User: Here are a target, an HTH marR-type domain-containing protein from Acidobacteriota, and a 93-residue minibinder.

Target: MPRTTRSSDLPDVLAFMEGLWAVVHRMERLSKQMAAHGGVTGPQRLVLRLIGLFPGISAGDLAATLHLHPSTLTGVLRRLEAQQLLTRQPAAEDRRRTTLTLTRQGQRVSRNVRQTVEGAVAAALAQSPRAHRIATRRFLARLAACLDQELS

Starting binder: SGGGSPEDAYRYFILSLAYPVILVHIRRTPPESEEEERILRAIAAIAEELQDLEPGSPEYEAAVERLARRIRELPEDSGSKKFLENILDAILA

Backbone model:
């Protein structure tokens, strides 16, 4: 397999990979703890947050916003509904459409609590200059696009 | 810096999601008239612009004001108006 990375770039690549792996491993550990103690994973919490933040968001819009396959989101919503954290209700204007609403318990779970992945991200952002937050976000988007090219 | 508080970080996070939500909604919801279509296209262009602007900059604040004006211009019977007003409330809060 041909390698395109030049030797002069390799130390920078390894440094970024080490940092990325350290973050990924810690996010995985914390998400596992969240599921064990709070009943929802980090991604499930984000879904609850979006439903609470943007009243009226449809399941389709939610899946598209999060870059999730619709079947993946359907599974997440079904699990959250079974845990009594959200309900689906027919839209008042069109009963063929459904809206997503947090239950009282869902609202409590979605609140910012210690020992969550989202809380740790928020803390890191709060400790970072705005310029660094923006630059980091742009780099992560570029990395995701590069990874997408390799997946093809 | 003054951008270190958890509230500021959460605010930035919310704003980073609001504009993609607007764009997704417009893309997935057929317009109900030519008038609505033209206004929604303007809203989408402004939301795209906002994704690349620094929150708090003069350019950002001007674009948010243009966004608010276009949403208010939607016909009262527009199926998108209520939803977009809810998102605008989150942006302005």

How does this design sit?

Model: Mainly through its first helix. Binder A9, Y10 and I14 rest against target A122, R49 and L53, respectively. Binder L17, A18 and V21 gather around target F54, joined by I87 and A90 from the fourth helix. Farther along the first helix, V24, H25 and R28 meet target D61. The structures and outcomes described here are all computed rather than measured.

User: What is the expected binding outcome of A18D relative to the start?

Model: Likely impaired, by a large margin. Binder A18 lies against the ring of target F54, and with aspartate there, the binder cannot be placed reliably. A plausible reason is that a carboxylate would have to shed its water to enter this nonpolar cluster. The start remains the incumbent, meaning the best design so far.

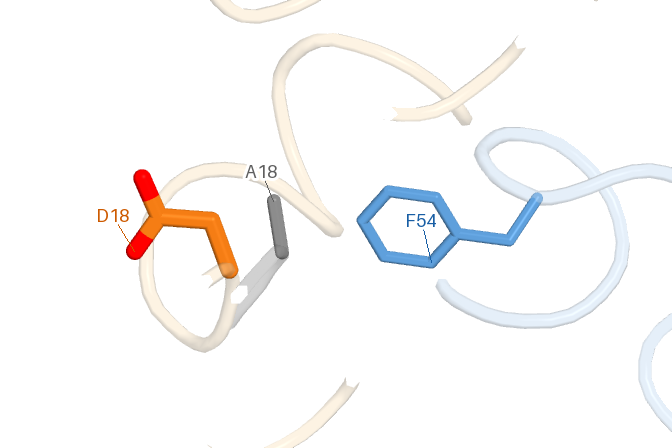
A18D beside target F54, with the variant laid onto the earlier pose, the old side chain gray, the new one orange and the target residue blue. In every panel, a dashed line is a polar contact in that particular model; a bond that most other predictions lack is treated as absent in the text.

User: Gain, loss or no change from Y12N?

Model: No real change is predicted. Y12, on the binder's first helix, only grazes target R133, I134 and R137, and asparagine makes no consistent contact. Binder L17 also loses touch with target F54, at no evident cost. The tyrosine seems to contribute little, and the incumbent stays.

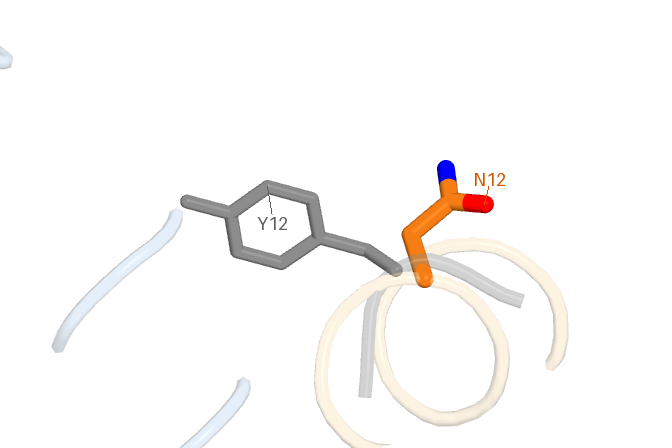
Y12N, with the old binder laid onto the new pose and no target residue near enough to draw.

User: If F13K went into the binder, would the complex be more or less stable?

Model: Less stable, by prediction. F13, also on the first helix, lightly brushes target L46 and E118, while the lysine variant has no dependable placement. A charge may be unwelcome beside the target's leucine, even with a glutamate nearby, but there are no new contacts to check that against. F13 stays.

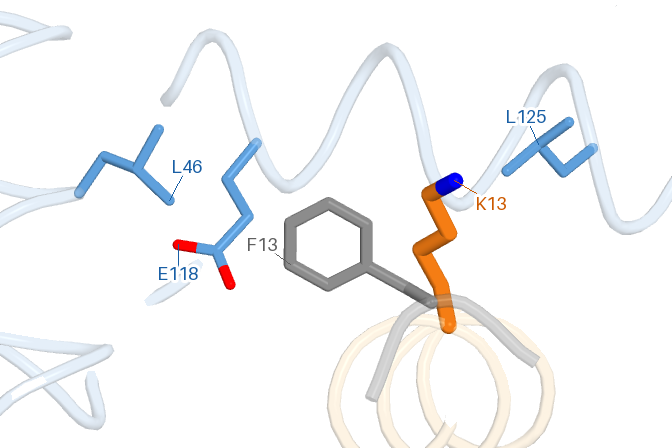
F13K with target L46, E118 and L125.

User: How is Y10D expected to compare with the incumbent?

Model: Binding is likely improved. The first-helix tyrosine leans on target R49, whereas the aspartate sits near target E118. Neighboring negative charges should repel, so this contact doesn't explain the gain. Attraction to the positive R49 might compensate, though that is an inference. Y10D is carried forward.

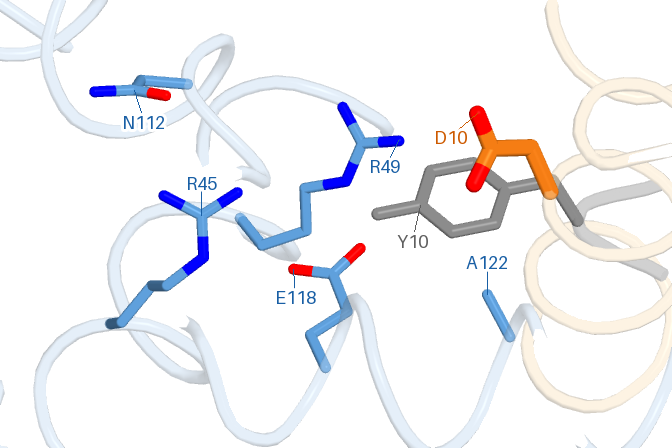
Y10D with target R45, R49, N112, E118 and A122.

User: Does R28K bring a gain, a loss or no change?

Model: A predicted loss. Binder R28, on the first helix, rests against target G60 and forms a salt bridge with target D61. Lysine touches target G60 and A64 but makes no bridge. Positive charge alone therefore seems insufficient, perhaps because arginine's longer, branched end places hydrogen-bond donors where lysine doesn't. The incumbent keeps R28.

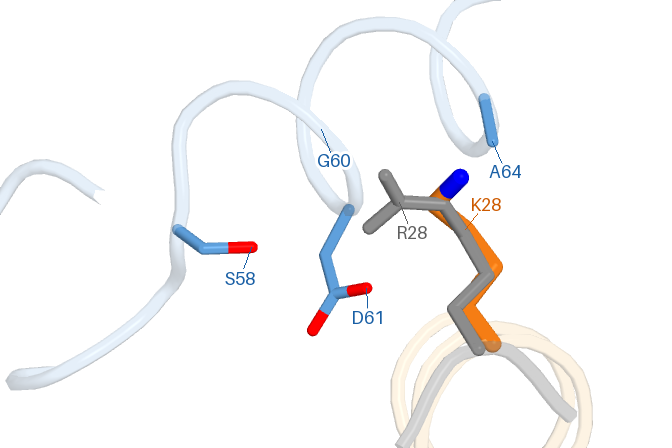
R28K with target S58, G60, D61 and A64.

User: Would F83R make the complex more or less stable?

Model: Less stable, as modelled. F83, on the binder's fourth helix, covers target loop residues G56 and I57. Arginine instead hydrogen-bonds to the G56 backbone and forms a salt bridge with target D61, while binder N86 loses its hydrogen bond to the backbone of target P55. The new polar links apparently don't repay the loss of that bond and of the nonpolar contact. The variant is dropped.

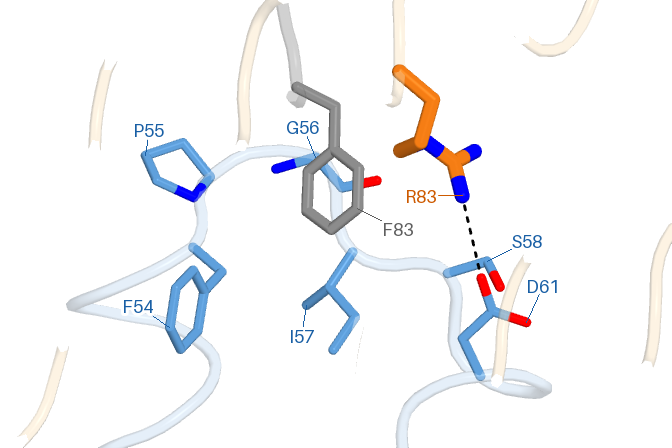
F83R with target F54, P55, G56, I57, S58 and D61.

User: What is the expected outcome of V24F against the incumbent?

Model: Binding is likely impaired. Valine on the first helix fits against target D61 and A64, while phenylalanine touches target A64 and T65. The ring thus gives up the contact with D61, which suggests that a compact side chain fits this stretch of target helix better. V24 is retained.

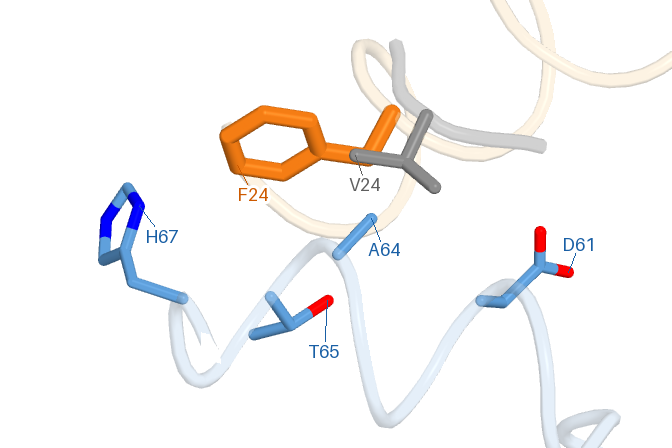
V24F with target D61, A64, T65 and H67.

User: Gain, loss or no change from R28Y?

Model: A large predicted loss. Arginine's contact with target G60 and its salt bridge to target D61 both disappear, leaving tyrosine against target A64. As with lysine, the polar link to D61 is missing, and losing G60 too may explain the steeper fall. The incumbent stands.

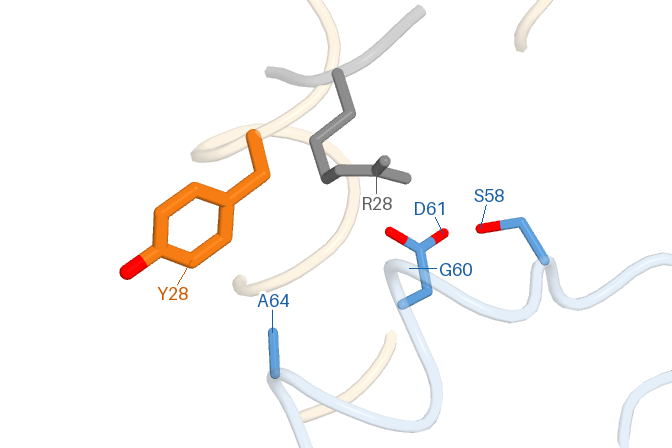
R28Y with target S58, G60, D61 and A64.

User: With Y12W in the binder, would the complex be more or less stable?

Model: About equally stable, by prediction. In the current incumbent, Y12 lies against target L125 and R133. Tryptophan keeps only L125, while binder F13 picks up target L50. Since neither a small amide nor a larger ring makes much difference, position 12 looks tolerant. Y12 stays.

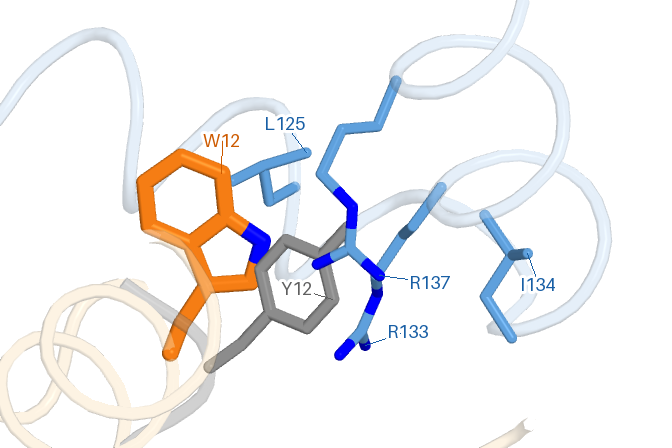
Y12W with target L125, R133, I134 and R137.

User: How is V21Y expected to bind relative to the incumbent?

Model: Likely far more weakly. Binder V21, on the first helix, nestles against target F54 and I57, and the tyrosine variant yields no trustworthy arrangement of the complex. The space that suits valine is probably too tight for a long ring with a polar tip. The mutation is left behind.

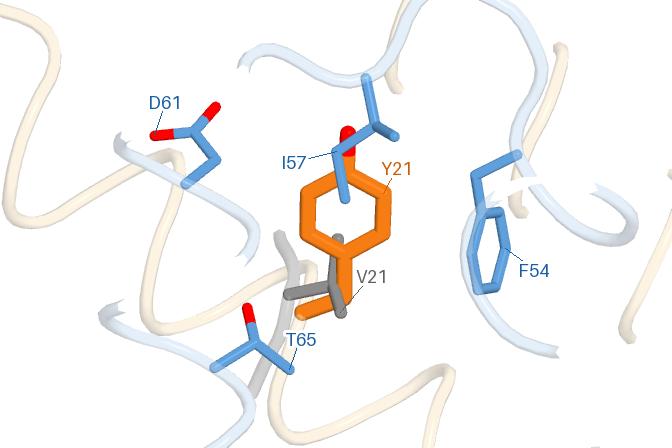
V21Y with target F54, I57, D61 and T65.

User: Is N86Y a gain, a loss or neither?

Model: A computed loss. N86, on the binder's fourth helix, hydrogen-bonds to the backbone of target P55, whereas tyrosine simply rests on that proline. Binder A90 also loses contact with target F54. Binder R28 gains a hydrogen bond to the target's G60 backbone and packing against its D61, apparently too little to compensate. The same P55 bond goes missing with F83R, which suggests that it matters. N86 is kept.

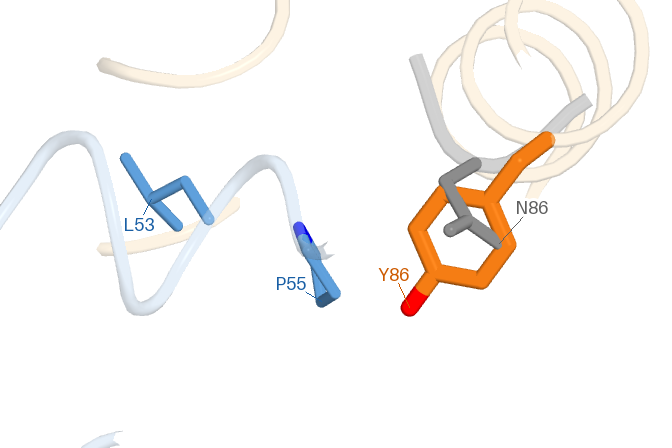
N86Y with target L53 and P55.

User: Would R28Q leave the complex more or less stable?

Model: About equally stable in the predictions. Glutamine replaces arginine's salt bridge with hydrogen bonds to target D61 and the backbone of target G60, and binder F13 gains contact with target L50. Taken with lysine and tyrosine, this implies that position 28 needs a well-placed polar bond to D61 more than it needs a charge. The incumbent still carries arginine.

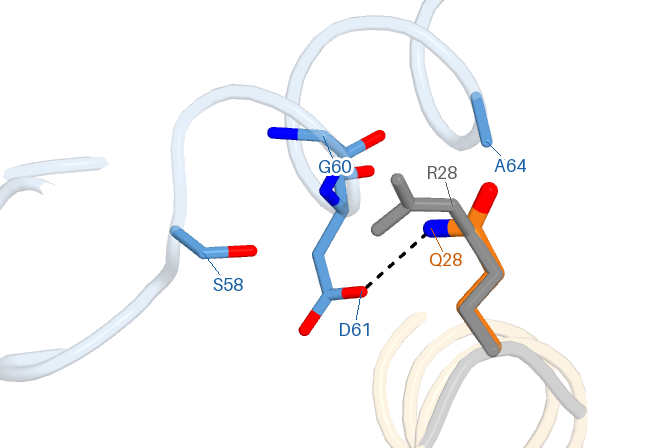
R28Q with target S58, G60, D61 and A64.

User: What binding outcome is expected from F13A?

Model: Likely comparable to the incumbent. There, F13 sits against target L46 and E118, while alanine only skims E118. Binder Y12 also loses target L125, and binder D52 loses a salt bridge to target R137. The contacts don't explain why these losses cost so little. The ring seems dispensable, so the trouble with F13K probably comes from what lysine introduces. F13A is not adopted.

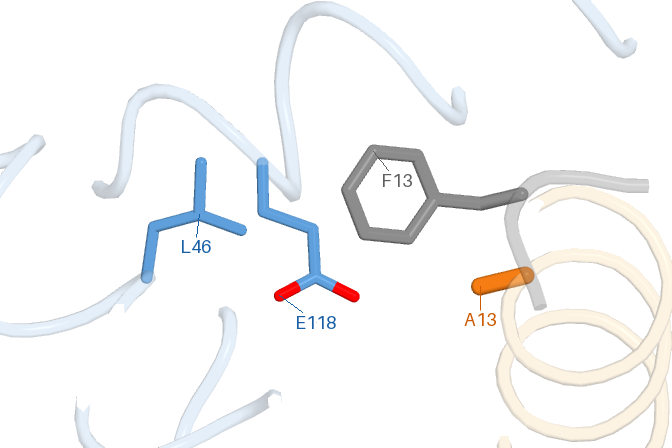
F13A with target L46 and E118.

User: Gain, loss or no change from F83L?

Model: A predicted gain. Leucine touches target G56 and I57 just as phenylalanine does, so the contacts alone don't account for it. A smaller, more flexible side chain may settle better against the loop while staying nonpolar, unlike arginine. F83L joins Y10D in the incumbent.

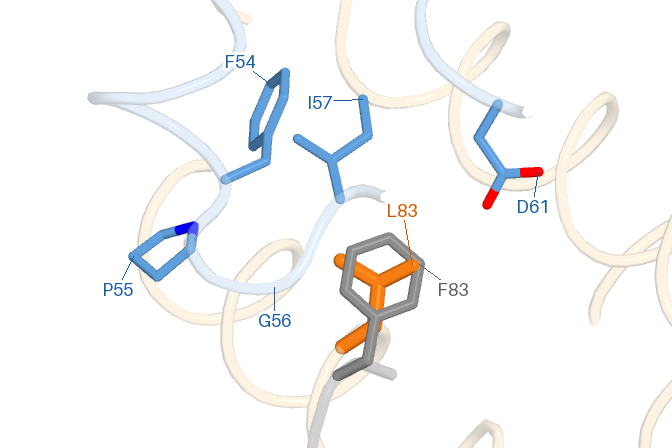
F83L with target F54, P55, G56, I57 and D61.

User: If P20T went in, would the complex be more or less stable?

Model: More stable, as modelled. Binder P20 has no persistent contact with the target, threonine only just reaches target T65, and binder L83 loses touch with target G56. That hardly explains a gain, so the cause may lie within the binder. Proline lacks the backbone NH needed for helical hydrogen bonding, and replacing it may relax the first helix, which bears much of the interface. P20T is carried forward.

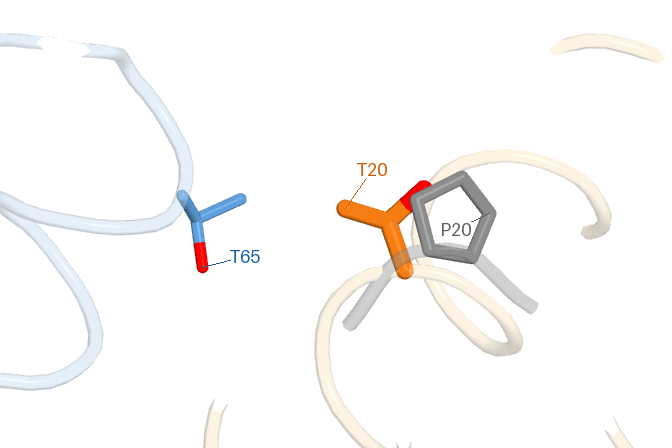
P20T with target T65.

User: Which design is best overall?

Model: The one combining Y10D, P20T and F83L. It is predicted to bind far better than the start, and its interface is modelled with confidence.

Final binder: SGGGSPEDADRYFILSLAYTVILVHIRRTPPESEEEERILRAIAAIAEELQDLEPGSPEYEAAVERLARRIRELPEDSGSKKLLENILDAILA

Here binder D10 forms a salt bridge with target R49 and touches target V113, which offers a possible reason for the benefit of Y10D. Binder D52 and E54 form salt bridges with target R137 and R133, respectively.

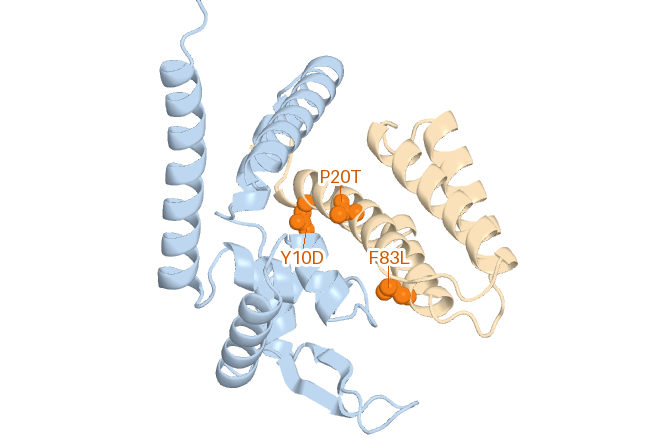
The whole final complex, with the target pale blue, the binder pale orange and the side chains changed by Y10D, P20T and F83L as orange spheres.

User: What does this target want from a binder?

Model: The predictions favor a close nonpolar fit around target F54, supplied by binder L17, A18, V21, I87 and A90, with leucine at binder position 83 against target I57. Around that core, they favor well-aimed polar groups on the binder: aspartate at 10 near target R49, arginine or glutamine at 28 bonding to target D61, and asparagine at 86 reaching the backbone of target P55. Threonine is preferred to proline at binder position 20, while position 12 is permissive and 13 accepts alanine.

The binder changes they disfavor are aspartate at 18, lysine at 13 or 28, arginine at 83, and aromatic rings at 21, 24, 28 or 86. The largest predicted penalties come from putting charge or bulk beside target F54, and from giving up position 28's hold on both target G60 and D61.